Q: What is the target, and where does the binder sit?

A: It is a winged helix DNA-binding domain-containing protein. The site spans a helical surface, a loop and nearby strands. All structures and binding effects here are model predictions, so experiments might show otherwise.

Q: The target's sequence is: MPELPELNPVIHGKLRLALLSLLSGVDEAEFTWLRSRTGSTDGNLGAQLMKLEEAGYVTVEKRFVQRKPQTLYRMTEAGRAALTEYVQALKQLLGGAIVS

The starting binder, a nanobody, is: QVKLEESGGGLVQAGGSLRLSCAASGSTDSIHVMGWFRQAPGKEREFVADIRWSDDSTYYADSVKGRFTIYRDNYKNTVYLQMNSLKPEDTAVYYCNAILLPLYDYYWGQGTQVTVSS

Predicted starting complex, target first:
């Protein structure tokens, strides 16, 4: 009996999927921009971004430019590939019934 | 640049109450948010509640709304989590978390065990 496709558990989270989707559409994003777009709390957002960083799907750069602080997130090539694979697995799980 | 020390965990019967405390020391002037996460065996660490230092705004996970209350002591750099109407599913290690400005650096405590018996 064929098994159902597995969904990447790092990506198959409500906020983590949203974060990867947002990051896929920009070169980089500030922490505060991601917070506003997701409507998340600072604590939960930070914890979820850390999980994505630990998985190698995002990177974070924390710096001062002209004494102004910046905390910037970017999707990695591995993150983009994992998101693509996740979407393909989701399509297969749904059997095409929702995607016309 | 901060150290977080949790206390107040323990064993309690379902329906009971506990209060967790987390004291911050070190570079505490930079604290933006303090709060709590929890992790049950075999599960991901999940958000419970946090409080913003600037205006005391609070946020709760849906699973604890109405039962848990987060608050802080303005003079002690300490956050509290009052946990009422405890259920066996609240059993977890509870971790204190702090977020510091200006770079949103995250700090974690060592965790304190809460066990709710049925």
């Amino acid at each position: 009996m064929p098994e159902l496709p597995e969904l990447n558990p790092v990506i198959h989270g409500k906020l983590r999927l949203a974060l990867l989707s947002l990051l896929s559409g920009v070169d980089e994003a500030e922490f505060t921009w991601l917070r506003s777009r997701t409507g998340s709390t600072d604590g939960n957002l930070g914890a979820q971004l850390m999980k994505l960083e630990e998985a190698g799907y995002v990177t974070v750069e924390k710096r001062f430019v002209q004494r102004k602080p910046q905390t910037l997130y970017r999707m990695t090539e591995a993150g983009r590939a994992a998101l693509t694979e996740y979407v393909q697995a989701l399509k297969q799980l749904l059997g095409g019934a929702i995607v016309s | 640049q901060v150290k977080l020390e949790e206390s107040g965990g323990g064993l309690v019967q379902a329906g009971g109450s506990l209060r967790l405390s987390c004291a911050a020391s070190g570079s505490t002037d930079s604290i933006h948010v303090m709060g709590w996460f929890r992790q049950a065996p075999g599960k991901e660490r999940e958000f419970v509640a946090d409080i913003r230092w600037s205006d005391d705004s609070t946020y709760y996970a849906d699973s604890v709304k109405g039962r848990f209350t987060i608050y802080r002591d303005n003079y002690k750099n300490t956050v509290y989590l009052q946990m009422n109407s405890l259920k066996p599913e609240d059993t977890a290690v509870y971790y204190c978390n702090a977020i510091l400005l200006p770079l949103y650096d995250y700090y974690w405590g060592q965790g304190t065990q809460v066990t709710v018996s049925s």

How do they meet?

A: With each chain numbered sequentially, the binder's CDR1, CDR2 and framework cover target Thr41 to Ala47, while CDR3 also reaches target Phe31, Thr32 and the strands between Lys62 and Thr71. Each variant mutates the template, the best binder so far, and replaces it only if predicted to be better.

Q: What would you expect from Val33Leu?

A: Expect much weaker binding. In CDR1, Val33 rests against target Asp42, and with leucine no reliable pose emerges. The longer side chain may not fit.

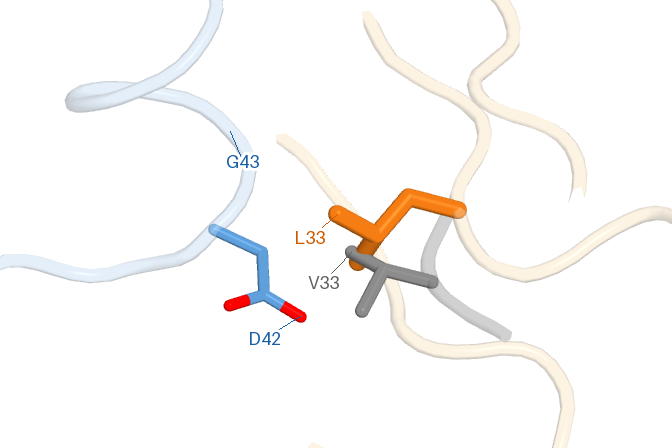
Val33Leu is shown by target Asp42 and Gly43, with the old side chain gray, the new one orange and target residues blue. Here and below, any dashes link polar atoms that lie close in one sampled model; the text goes by what most predictions agree on, which may be fewer bonds.

Q: If we make Arg52Ser, do we lose affinity?

A: Yes, predicted affinity falls, and the pose becomes uncertain. Arg52 in CDR2 has no consistent target contact, so the contacts don't explain this.

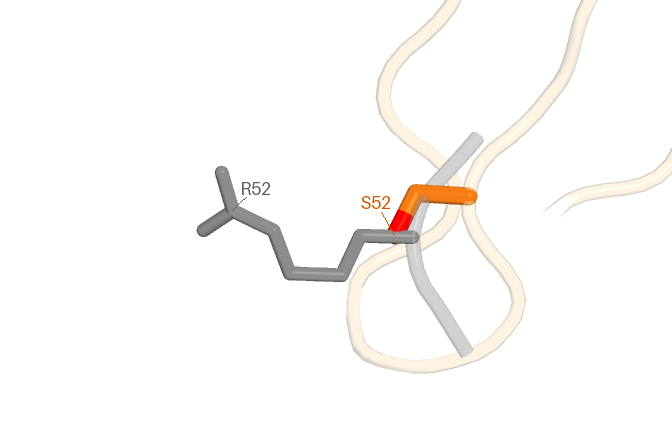
Arg52Ser is shown, with no target residue near enough to draw.

Q: Is the effect of Tyr104Trp positive, negative or null?

A: About null, as modelled. Both rings at this CDR3 position lie against target Phe31 and Thr32, with a backbone hydrogen bond to Lys62. Tryptophan also reaches target Asp42, and binder Trp108 meets target Ala47, without evident benefit.

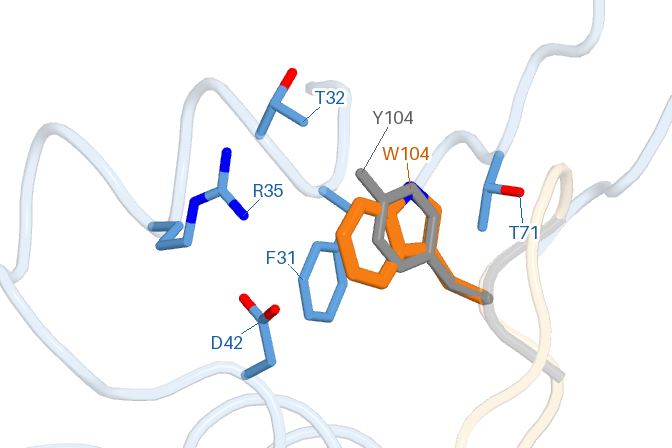
Tyr104Trp is shown with target Phe31, Thr32 and Asp42.

Q: What is your best estimate for Asp50Gln?

A: It preserves binding, by this prediction. Like aspartate, glutamine at this CDR2 position hydrogen-bonds to the backbone of target Gly43, which may be why little changes.

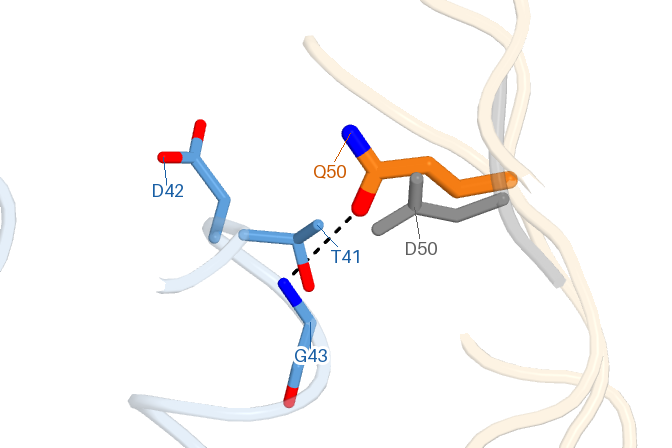
Asp50Gln appears beside target Thr41, Asp42 and Gly43.

Q: Does Leu103Phe + Tyr106Ile hurt binding?

A: No, this CDR3 pair is predicted to help, and it becomes the template. Phe103 keeps leucine's contacts with target Lys62, Phe64, Pro69 and Thr71 and adds Gln70. Ile106 still touches target Gly46 and Met50 but gives up tyrosine's hydrogen bonds to the target backbone. Binder Ile99 gains target Gly43 and binder Trp108 gains Ala47, while binder Pro102 loses Phe64. A broad ring may cover the strands better, but neither mutation can be credited alone.

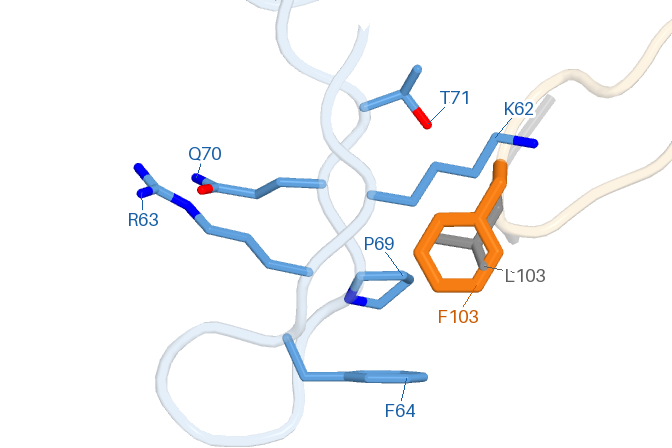
Leu103Phe is shown among target Lys62, Phe64, Pro69 and Gln70.

Q: What should we expect of Asp50Asn?

A: Much weaker predicted binding. Asp50 bonds to the backbone of target Gly43, whereas asparagine yields no dependable pose. Since neutral glutamine is tolerated, lost charge is probably not the whole reason; perhaps an amide needs more reach here.

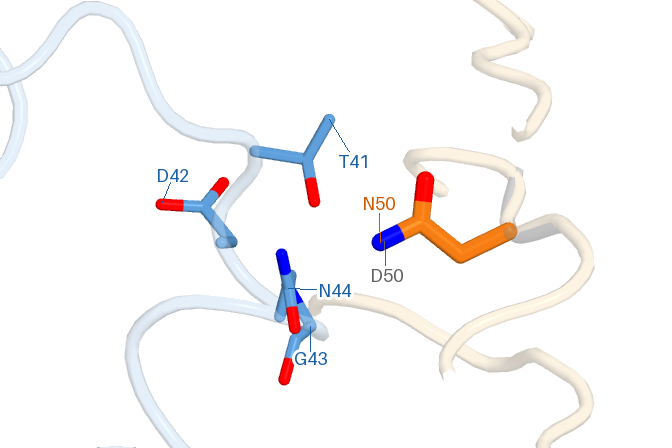
Asp50Asn is overlaid on the template's pose, near target Thr41 to Asn44.

Q: Do we lose affinity with Asp105Glu?

A: Yes, computed affinity falls. This CDR3 residue keeps its salt bridge to target Lys62 and now also presses against it, but binder Phe103 loses target Gln70. The longer acid may nudge the loop out of place.

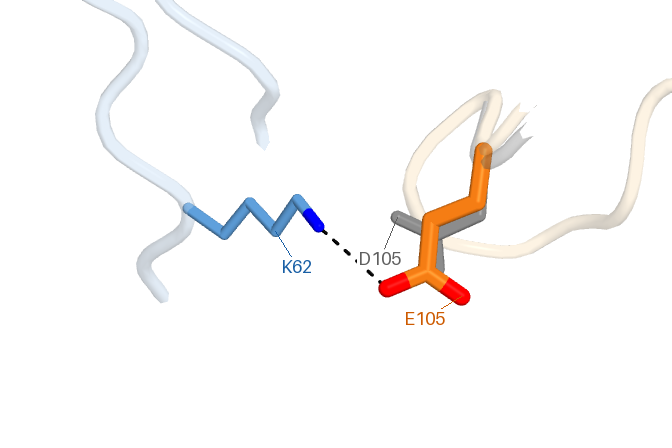
Asp105Glu is shown with target Lys62.

Q: Is Asp50Glu positive, negative or null for affinity?

A: Strongly positive in the prediction, and it joins the template. Glutamate keeps the hydrogen bond to target Gly43's backbone and adds one to Asp42's, while binder Phe47 gains contact with target Thr41. The extra reach seems to outweigh sitting near Asp42's like charge. Glutamine is as long but brings no gain, so length and charge probably both matter.

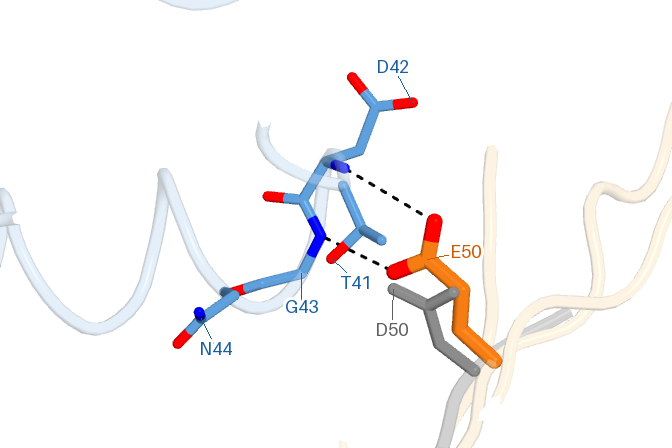
Asp50Glu appears beside target Thr41, Asp42, Gly43 and Asn44.

Q: What would you expect if we apply Tyr104Asp?

A: Expect far weaker binding. Tyrosine covers target Phe31 and Thr32, and with aspartate the binder cannot be placed reliably. A small acid probably suits Phe31's nonpolar ring poorly.

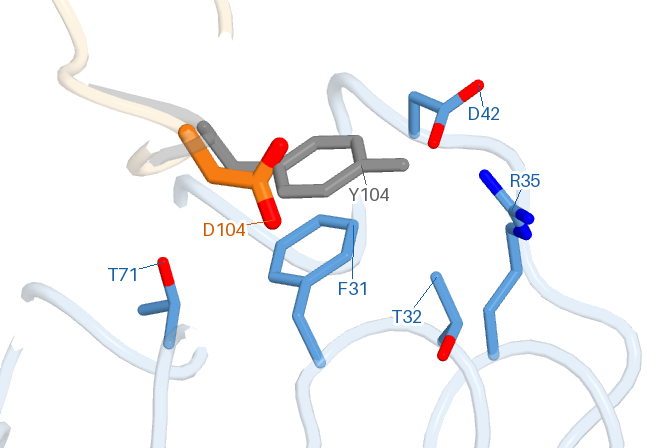
Tyr104Asp is overlaid on the template's pose, by target Phe31, Thr32 and Asp42.

Q: If we make Glu50Tyr + Tyr104Leu, do we lose affinity?

A: Yes, predicted affinity falls sharply, with no trustworthy pose. The pair removes both the acid that bonds to the backbone of target Asp42 and Gly43 and the ring lying on Phe31. Either change could be responsible.

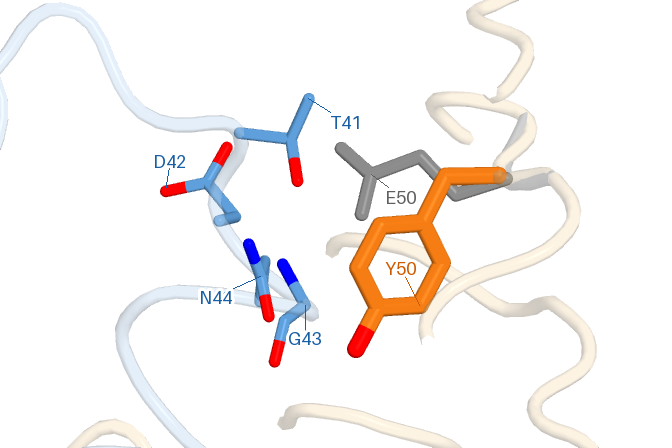
Glu50Tyr is overlaid on the template's pose, near target Thr41 to Asn44.

Q: Is the effect of Tyr59Phe positive, negative or null?

A: Essentially null, as computed. Either ring at this CDR2 position leans on target loop residue Thr41, so the hydroxyl looks dispensable.

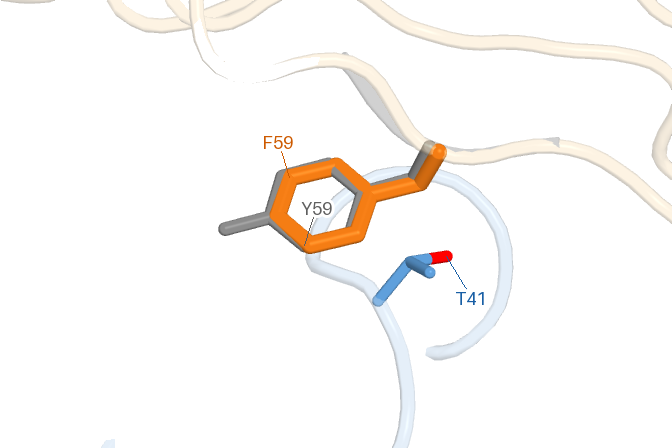
Tyr59Phe is shown with target Thr41.

Q: Would you estimate that Tyr59Trp strengthens, weakens or preserves binding?

A: Preserves it, by this prediction. The larger ring still meets target Thr41, and binder Glu50 gains a hydrogen bond to that residue, with no clear advantage. The template keeps Tyr59.

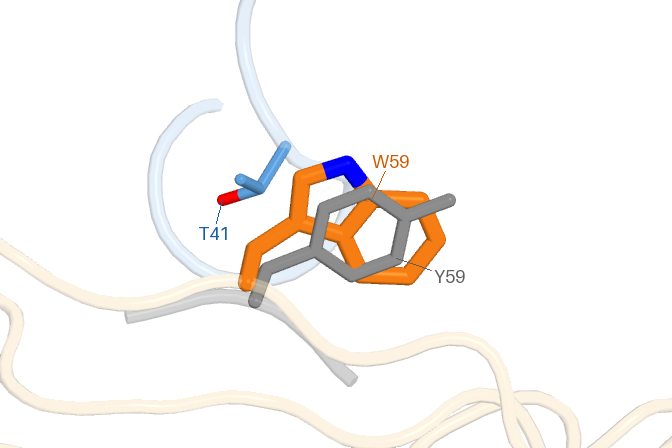
Tyr59Trp appears next to target Thr41.

Q: Does Glu50Phe + Ile99Phe hurt binding?

A: Yes, it is predicted to hurt badly, leaving no convincing pose. Phenylalanine cannot make Glu50's hydrogen bonds, and a ring replacing Ile99 in CDR3 may crowd target Asp42, which the isoleucine touches. The two effects cannot be separated.

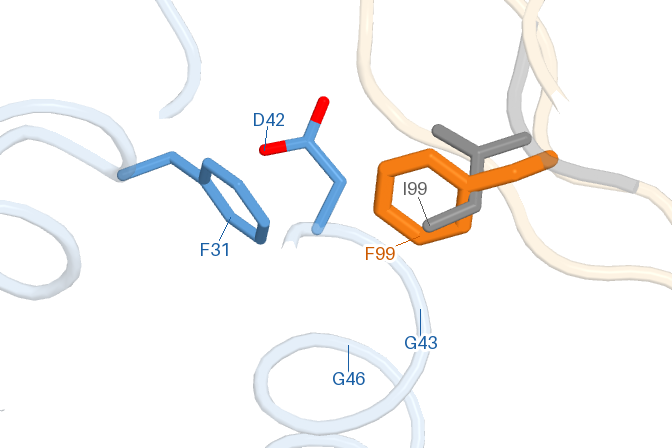
Ile99Phe is overlaid on the template's pose, by target Phe31, Asp42, Gly43 and Gly46.

Q: What would you expect from Tyr104Asn?

A: Expect weaker binding. Asparagine still touches target Phe31 but not Thr32, and binder His32 loses its packing against target Asp42. New contacts from binder Glu50 and Phe103, to target Thr41 and Arg63 respectively, apparently don't make up for the missing ring.

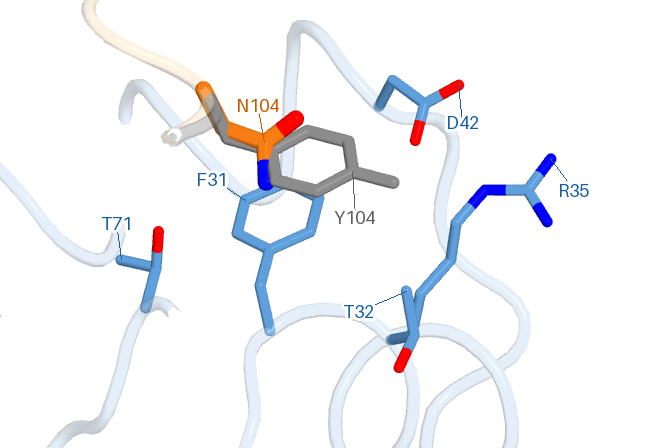
Tyr104Asn is shown with target Phe31, Thr32 and Asp42.

Q: Does Tyr104Ser cost affinity?

A: Yes, modelled affinity drops steeply. Where tyrosine lies against target Phe31 and Thr32, serine only grazes Phe31 and Thr71. Binder His32, Phe37 and Ile106 also lose contacts, though Phe103 gains target Arg63. Serine seems too small to support this part of the interface.

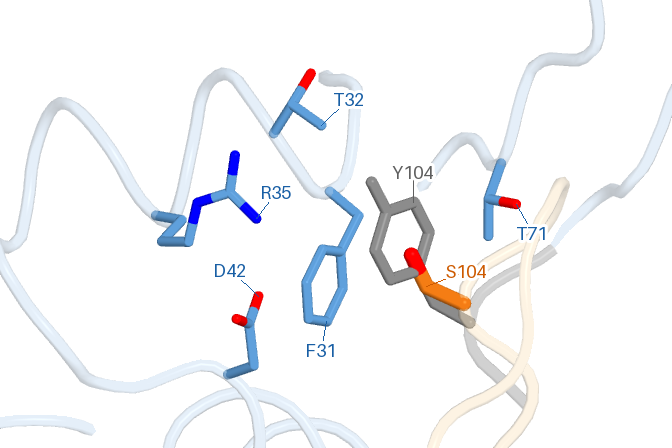
Tyr104Ser appears with target Phe31, Thr32 and Thr71.

Q: Is His32Asp positive, negative or null?

A: Positive, as predicted, and it enters the template. The local contacts don't explain this: the CDR1 residue trades a hydrogen bond and packing with target Asp42 for a nearby like charge. Binder Glu50, however, gains a hydrogen bond to target Thr41 and is no longer close to Asp42's charge, while binder Phe37 and Phe47 lose target Asn44 and Thr41 respectively. The benefit may come from a shift in how the binder sits.

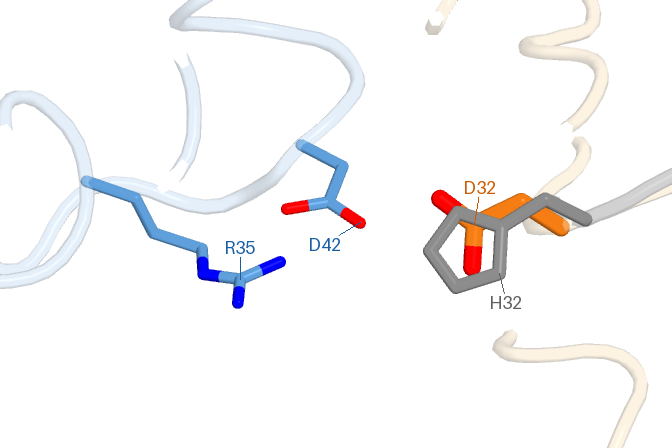
His32Asp is shown with target Arg35 and Asp42.

Q: What is your estimate for Pro102Leu?

A: It greatly weakens binding, by this prediction. Pro102 touches target Pro69, and leucine leaves the pose unresolved. Proline's rigidity may hold CDR3 in shape against the strands.

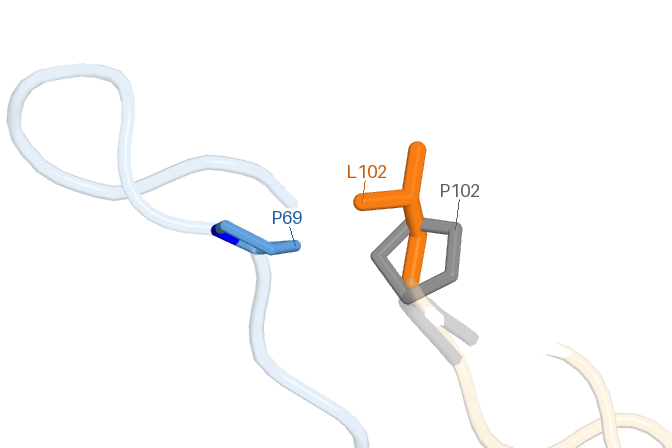
Pro102Leu appears beside target Pro69.

Q: Does Phe103Ile hurt binding?

A: Yes, modelled binding suffers greatly. Isoleucine retains target Lys62, Pro69 and the backbone hydrogen bond to Thr71 but loses Phe64 and Gln70, although binder Ile106 gains target Gly46. A compact, branched side chain apparently cannot span the strand surface.

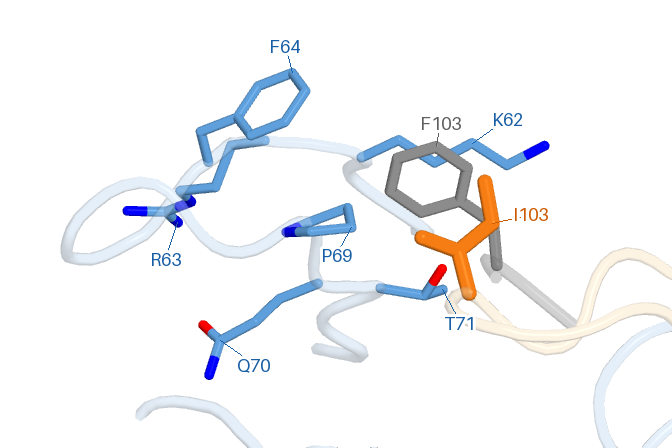
Phe103Ile is shown among target Lys62, Phe64, Pro69 and Gln70.

Q: What would you expect from Tyr59Phe + Tyr104Met?

A: Expect weaker binding. Phe59 keeps target Thr41, but Met104 touches only target Phe31, where this template's tyrosine also reaches Thr32 and Asp42. Since Tyr59Phe alone is neutral on an earlier template, methionine is the likelier cause.

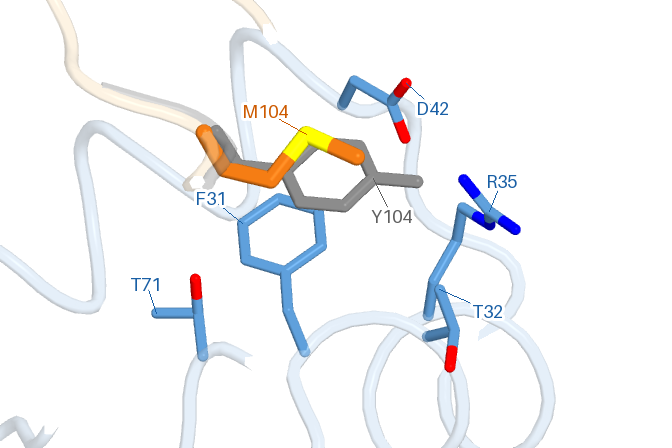
Tyr104Met is shown with target Phe31, Thr32 and Asp42.

Q: Which design is best overall?

A: The one carrying His32Asp + Asp50Glu + Leu103Phe + Tyr106Ile. It is predicted to bind far better than the start, with a confidently modelled interface.

Its sequence is: QVKLEESGGGLVQAGGSLRLSCAASGSTDSIDVMGWFRQAPGKEREFVAEIRWSDDSTYYADSVKGRFTIYRDNYKNTVYLQMNSLKPEDTAVYYCNAILLPFYDIYWGQGTQVTVSS

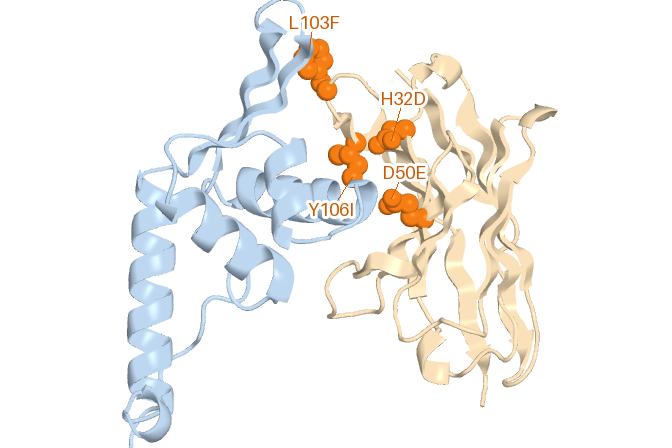
The whole final complex shows the target in pale blue and the binder in pale orange, with side chains that differ from the start as orange spheres.

Q: What does this target want from a binder?

A: The predictions favor two aromatic anchors in CDR3: phenylalanine at 103 across the target's strands, and tyrosine or tryptophan at 104 against target Phe31 and Thr32. They also favor glutamate at binder position 50, hydrogen-bonding to target Thr41 and the Gly43 backbone, and aspartate at 32, for less clear reasons. Binder Asp105 and Glu44 form salt bridges to target Lys62 and Arg16 respectively, while binder Phe37, Ile106 and Trp108 gather around target Ala47. Binder position 59 accepts tyrosine, phenylalanine or tryptophan.

In the binder, the predictions favor keeping Val33, Arg52 and Pro102, and avoiding asparagine at 50, isoleucine at 103, small polar residues at 104 and a longer acid at 105. Rings at 50 or 99 and aliphatic chains at 104 also look unfavorable, though that evidence comes only from paired mutations.